Side-chain choices for a minibinder against a Blastopirellula carboxypeptidase regulatory-like domain-containing protein

Target, possibly a single domain of the protein: MGCWRSLLLVGGISLVAVAAGCSNGTYPVHGTIVFSDGTPAKELAGGAVELDSLEQPISARGSIDAEGKFVISTYEAEDGAVPGKHRVLIVSRQSTGDEVVGKVIESKYQRFETSGLELEVTPGTNTPTFTVERAKSRR

Starting binder, 75 residues: DELKEILEEFKKKIEEYLKSPIKKPLSSPELYETEDNPYEIEIDQFYDEDDNKYAIFTLFNPKQGRIIERIERKL

Backbone model:
Amino acid sequence: MGCWRSLLLVGGISLVAVAAGCSNGTYPVHGTIVFSDGTPAKELAGGAVELDSLEQPISARGSIDAEGKFVISTYEAEDGAVPGKHRVLIVSRQSTGDEVVGKVIESKYQRFETSGLELEVTPGTNTPTFTVERAKSRR
Amino acid sequence: DELKEILEEFKKKIEEYLKSPIKKPLSSPELYETEDNPYEIEIDQFYDEDDNKYAIFTLFNPKQGRIIERIERKL
């Protein structure tokens, strides 16, 4: 949803006092997940990134694509996240159908409490890069 | 209301999953349509450092991104 504008001004250019609040109060977040060696975390494709705001009772989510990238949505597609600090977790699928897929990343990243990943969302477009450790244990 | 109904369906799905002798994550989210909103339930599994197995159940609206409910259960 883009900014809807009321044309409210006489004798001048419309006042855009409401422009900052024209969306759902969110800012774009287009992120990338890489491993410690800097390579994109392509093995996470099909998983998700979840944000939990520390300042508002709102969470947000984005699916991880084939290049290890994600776009966050809260109230509508790709609208981003509310401003402020967030805890971050990564959903990594360890099973697909009948086949068990080994761990891709350390298990700590799959819980907000142990992940250690954080993001501060600010006005404008946010482009975080999260660096994660490859799983060292096969299970 | 709609939210209460979906939360009850979510809880039923969790109970069914936990009672099943074979516990597999869903290969794709299970979609539930209502008059006004779609909802999806995801079931994922992971092992912690001590090889304890957990299931994670997530309820969300796929037209949005915010999470309605997230529940973790040790298997």

The site mixes charged residues (Glu50, Arg61, Arg93, Arg111) with a nonpolar patch at Leu89 and Val91 and a loop carrying Thr74 and Tyr75. The binder meets it mainly through its second, third and fourth strands. All structures and binding outcomes here come from computation, not measurement. Each round mutates the running best, initially the starting binder.

1. The binder gets aspartate in place of Thr58 and glutamine in place of Ile67. Thr58 grazes target Glu50 and Arg61, while Ile67, on the fourth strand, rests against both and Ser59. Introduced together, the mutations compromise predicted affinity and are dropped. Losing nonpolar packing may be the cause, but there is no reliable model of the complex to check.

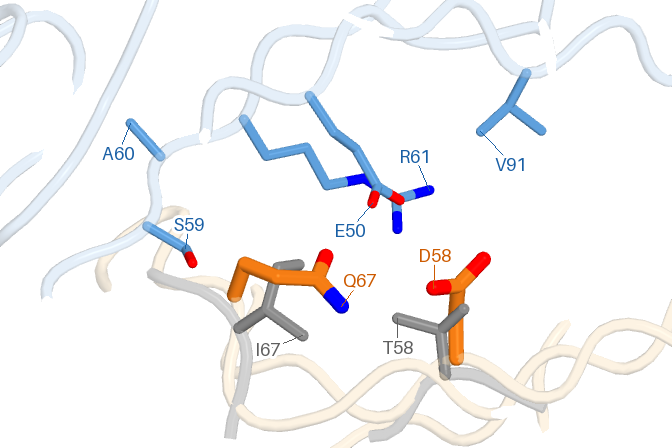
Glutamine in place of Ile67 and aspartate in place of Thr58 near target Glu50, Ser59 and Arg61, with old side chains gray, new ones orange and target residues blue. Each close-up shows one of several predicted models, with close polar atoms joined by dashes; only those that persist from model to model count as bonds in the text.

2. Asparagine goes in place of both Lys24, a loop residue salt-bridged to target Asp98, and Arg66, which lies against target Thr74 and Tyr75. As far as predicted binding goes, the pair is detrimental. Asparagine is shorter and uncharged, so either contact could suffer.

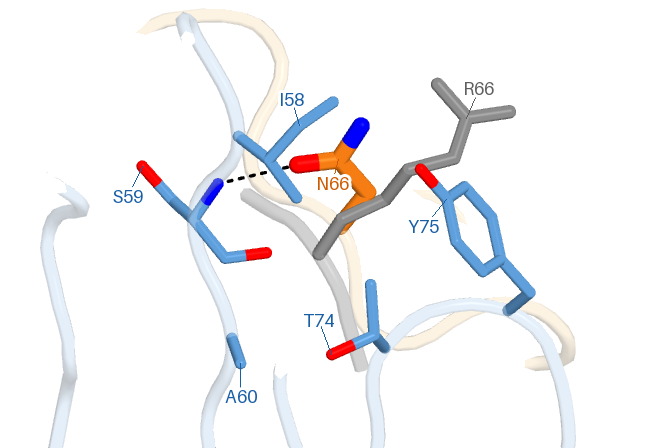
Asparagine in place of Arg66, beside target Thr74 and Tyr75.

3. Tyrosine goes in place of both Glu42, the second-strand partner of target Arg61 and Arg93, and Arg66, at the target's Thr74 loop. Basically, this pushes modelled binding sharply downward. Tyrosine cannot reproduce glutamate's salt bridges, which may account for part of the loss.

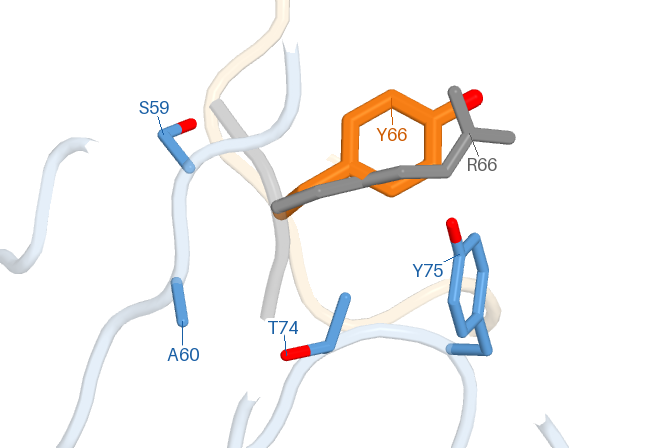
Tyrosine in place of Arg66, overlaid on the earlier pose near target Thr74 and Tyr75.

4. This round puts valine in place of Ile67, which contacts target Ser59 and Arg61, and leucine in place of Arg70. That arginine pairs with target Glu50, leans on Leu89 and hydrogen-bonds to the Gln110 backbone. The resulting affinity is predicted to be badly compromised. Leucine might suit the nonpolar patch, but it offers neither polar interaction.

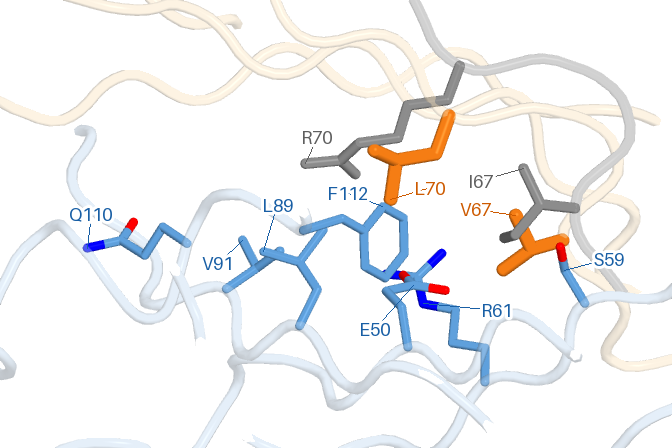
Valine in place of Ile67 and leucine in place of Arg70, with target Glu50, Ser59, Arg61 and Leu89.

5. Next come tyrosine in place of Asp48, which skims target Lys103 and Ser107, and asparagine in place of Gly65, whose backbone bonds to those of target Arg61 and Thr74. For computed binding, the combination is strongly detrimental. Backbones this close may leave little room for asparagine.

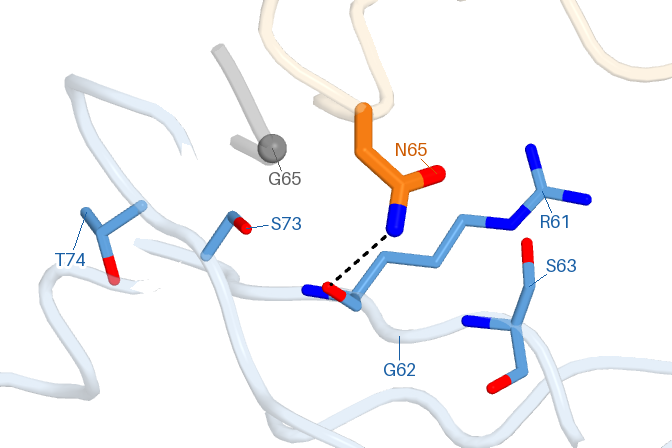
Asparagine in place of Gly65, near target Arg61 and Thr74.

6. The fourth strand takes alanine in place of Gly65, by target Arg61 and Thr74, and valine in place of Ile67, by target Ser59. Together they push predicted binding far downward. No trustworthy pose emerges, so the loss from these small changes cannot be assigned to either one.

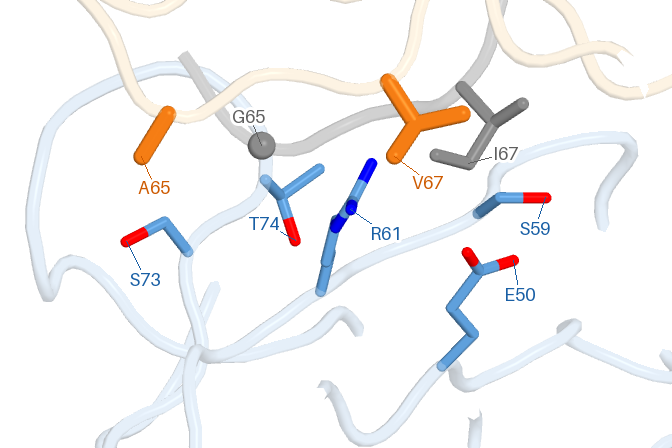
Alanine in place of Gly65 and valine in place of Ile67, with target Ser59, Arg61 and Thr74.

7. Alanine goes in place of Asp51, which only brushes target Arg139, and threonine in place of Arg70, the partner of target Glu50. In the binder, these give a severely compromised computed affinity. Arg70 has more to lose, making it the likelier cause.

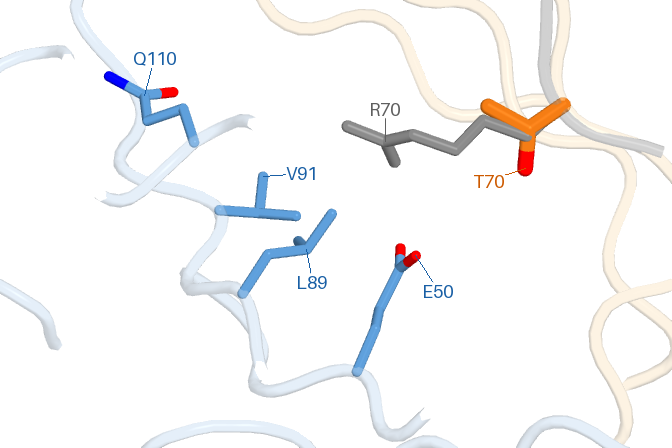
Threonine in place of Arg70, overlaid on the earlier pose near target Glu50 and Leu89.

8. Here it is glutamate in place of Asp48, on the fringe of target Lys103, and methionine in place of Arg70, at target Glu50 and Leu89. Where predicted binding is concerned, this is very detrimental. Methionine keeps much of arginine's reach, suggesting that charge or hydrogen bonding matters here.

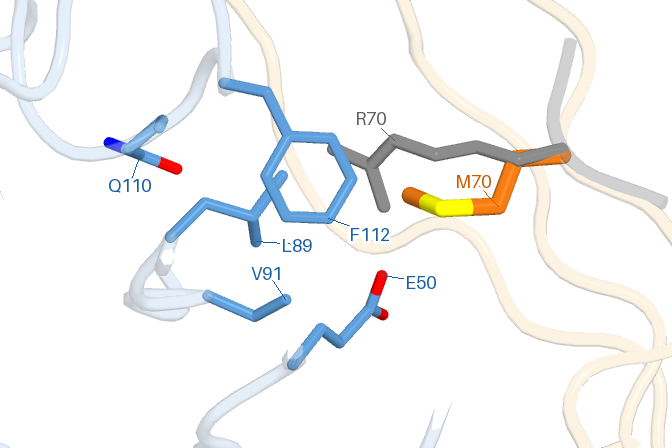
Methionine in place of Arg70, overlaid on the earlier pose near target Glu50, Leu89 and Gln110.

9. Glutamine goes in place of Glu42, which pairs with target Arg61 and Arg93, and asparagine in place of Arg66, next to target Tyr75. In short, modelled binding moves downward. Glutamine keeps glutamate's shape without its charge, so lost salt bridges are plausible, as is poorer packing at position 66.

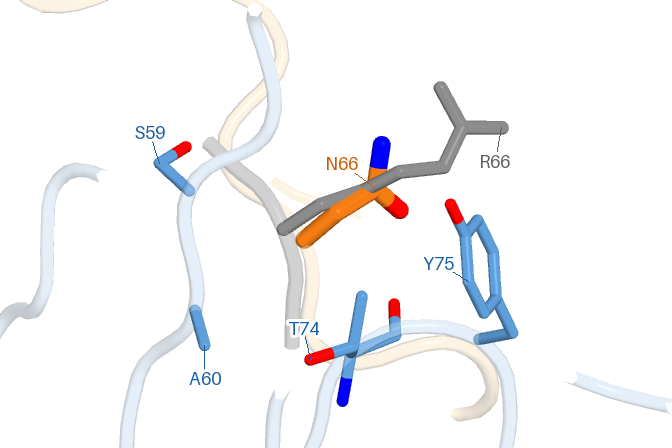
Asparagine in place of Arg66, with target Ser59, Thr74 and Tyr75.

10. The binder takes tryptophan in place of Tyr47, whose backbone bonds to target Gln94, and glutamine in place of Glu72, salt-bridged to target Arg111. With both introduced, expected affinity is heavily compromised. Either the bulkier ring or the missing charge could be responsible.

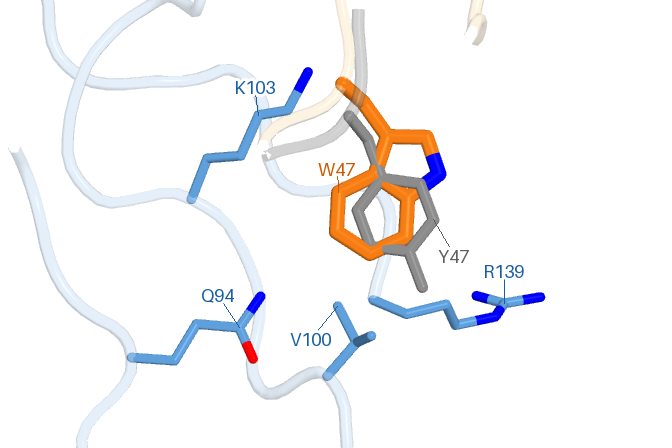
Tryptophan in place of Tyr47, near target Gln94 and Lys103.

11. Aspartate goes in place of Glu42, at target Arg61 and Arg93, and phenylalanine in place of Gln64, a loop residue touching target Tyr75. For binding the target, this is predicted to be detrimental, so the starting binder remains the running best. The shorter acid may struggle to reach the arginines.

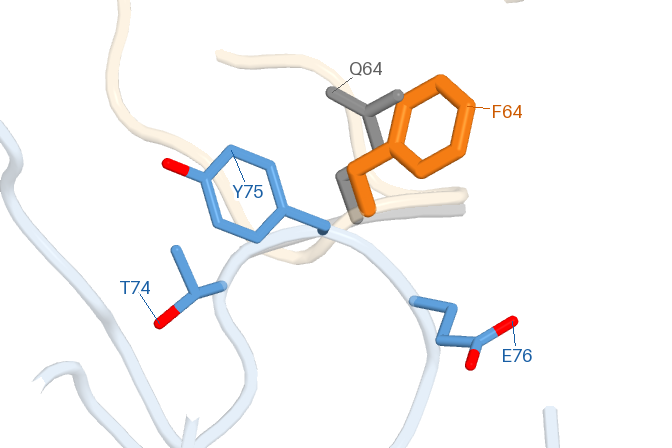
Phenylalanine in place of Gln64, overlaid on the earlier pose near target Tyr75.

12. Arginine goes in place of Ile56, a third-strand residue with no consistent target contact, and alanine in place of Gly65, backbone-bonded to target Arg61 and Thr74. Basically, this pushes predicted binding far upward, and the variant becomes the running best. The binder shifts: Arg56 hydrogen-bonds to the target's Gln110 backbone, while Ala65 pairs with the Ser59 backbone and nestles against Thr74 and Tyr75. These gains seem to outweigh losing the Glu42 bridge to target Arg93 and bringing like charges together, including binder Asp44 with target Glu50. Alanine also appeared in round 6, so its value probably depends on its neighbours.

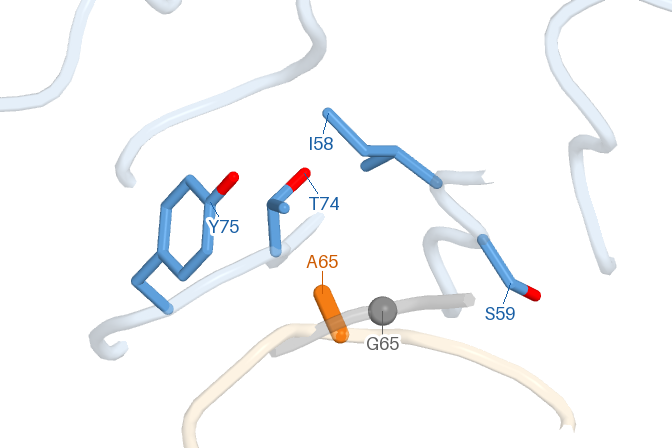
Alanine in place of Gly65 near target Ser59, Thr74 and Tyr75, with the old binder overlaid on the new pose.

13. Glutamine goes in place of Asp51, now against target Arg138, and tyrosine in place of Arg56, bonded to target Gln110. Introduced into the binder, they greatly compromise modelled affinity. Tyrosine probably cannot mimic arginine's bond to the backbone, though the change at 51 may contribute.

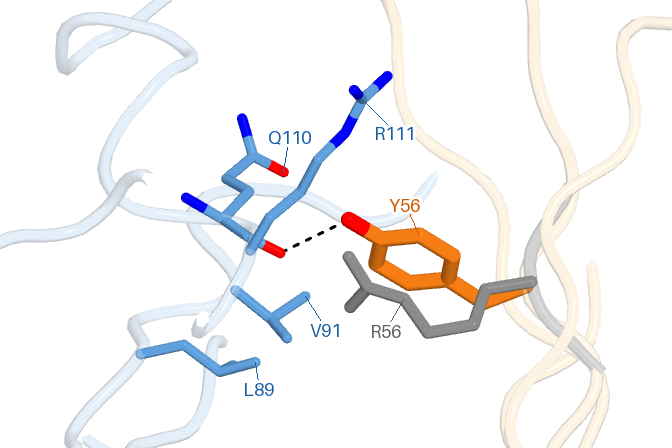
Tyrosine in place of Arg56, near target Gln110 and Arg111.

14. Proline goes in place of Leu26, a loop residue without lasting target contact, and valine in place of Ile67, which sits on target Ser59. As far as computed binding goes, this is highly detrimental. The pose moves, yet Val67 touches both Ser59 and Arg61 of the target and Pro26 stays clear, so the contacts do not explain the drop.

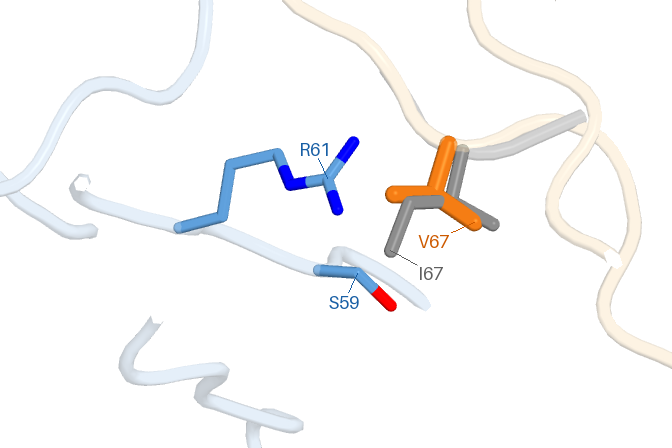
Valine in place of Ile67 near target Ser59 and Arg61, with the old binder overlaid on the new pose.

15. The mutations are glutamine in place of Asp44, which pairs with target Arg93 but lies near Glu50, and isoleucine in place of Tyr54, in marginal contact with target Arg111. They push predicted binding upward, and both carry forward. Gln44 rests on target Gln94, Ile54 stays marginal, and new backbone hydrogen bonds run from binder Gln45 to target Gln94 and from binder Tyr47 and Asp48 to target Ser107. Relieving repulsion may let the second strand settle, though neither mutation is tested alone.

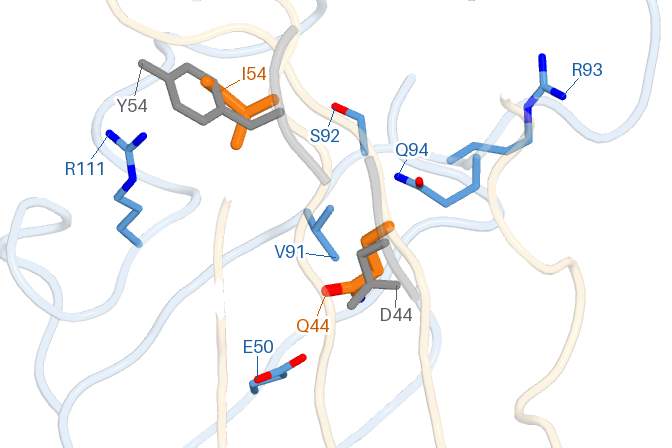
Glutamine in place of Asp44 and isoleucine in place of Tyr54, with target Glu50, Arg93, Gln94 and Arg111.

16. Phenylalanine goes in place of Tyr47, at target Lys103 and Ser107, and leucine in place of Ala65, at target Ser59, Thr74 and Tyr75. The affinity they give is predicted to be much compromised. Both positions keep their contacts, but binder Phe60 leaves target Arg61. Leucine's bulk might disturb nearby packing, though the contacts hardly explain so large a loss.

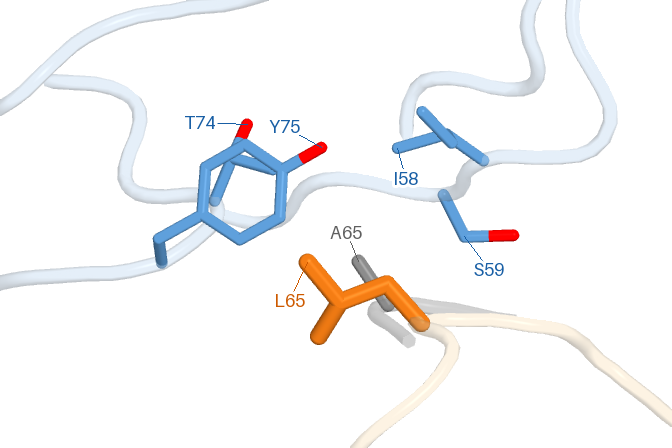
Leucine in place of Ala65, near target Ser59, Thr74 and Tyr75.

17. Alanine goes in place of Glu49, a loop residue engaging target Ser107, Lys108 and Arg138, and isoleucine in place of Ala65, against target Thr74 and Tyr75. For modelled binding, the pair is markedly detrimental. Alanine's side chain cannot hydrogen-bond to the Lys108 backbone, and branched isoleucine may crowd the Thr74 loop.

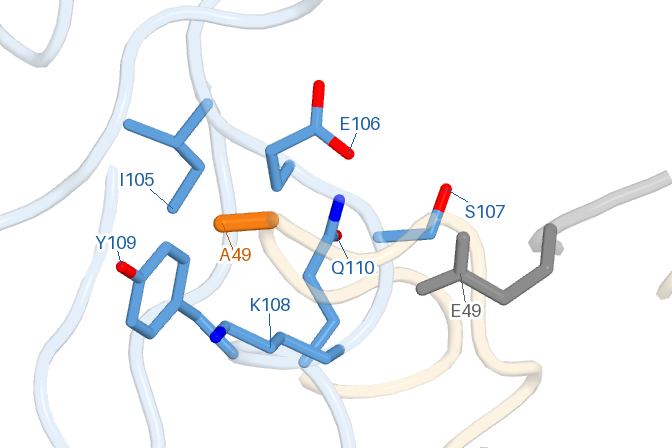
Alanine in place of Glu49, overlaid on the earlier pose near target Ser107 and Lys108.

18. Glutamine goes in place of Pro25, which touches target Gln94, and asparagine in place of Arg70, still paired with target Glu50. Basically, expected binding is pushed steeply downward. Losing that salt bridge would fit the other Arg70 replacements, although no dependable pose confirms it.

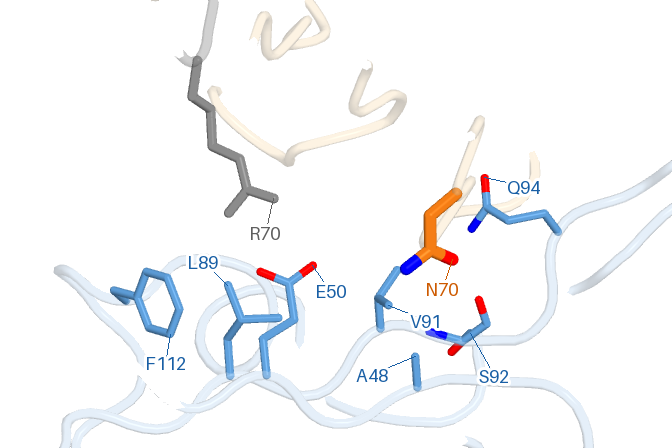
Asparagine in place of Arg70, overlaid on the earlier pose near target Glu50, Leu89 and Val91.

The best design overall comes from round 15 and is predicted to bind far better than the start. It carries Gln44, Ile54, Arg56 and Ala65: DELKEILEEFKKKIEEYLKSPIKKPLSSPELYETEDNPYEIEIQQFYDEDDNKIARFTLFNPKQARIIERIERKL

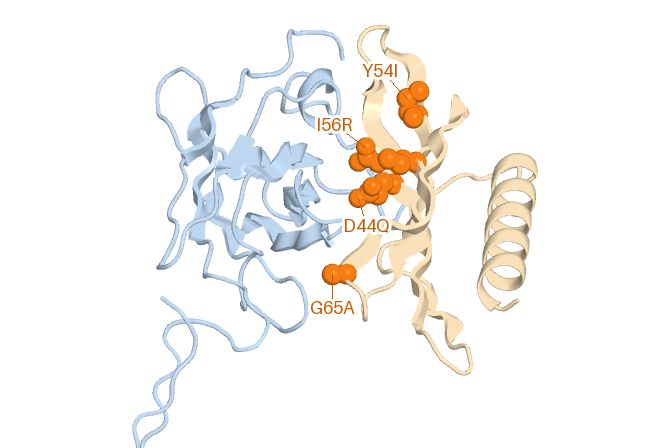
The final complex, with the target pale blue, the binder pale orange and side chains that differ from the start as orange spheres.

Since mutations always come in pairs, single-position preferences are inferences. On the binder's fourth strand, the predictions favor a small residue at 65 against target Thr74 and Tyr75, isoleucine at 67 on Ser59, arginine at 70 for Glu50 and glutamate at 72 for Arg111. Alanine at 65 is favored in combination with arginine at 56, which reaches the target's Gln110 backbone.

Along the second strand and the following loop, they favor glutamate at 42 for target Arg61, neutral glutamine at 44 by Gln94 (alongside binder Ile54), tyrosine at 47 on Lys103 and glutamate at 49 for the Lys108 backbone. They argue against side chains larger than alanine at 65, valine or glutamine at 67, and giving up the binder's arginines at 56, 66 or 70.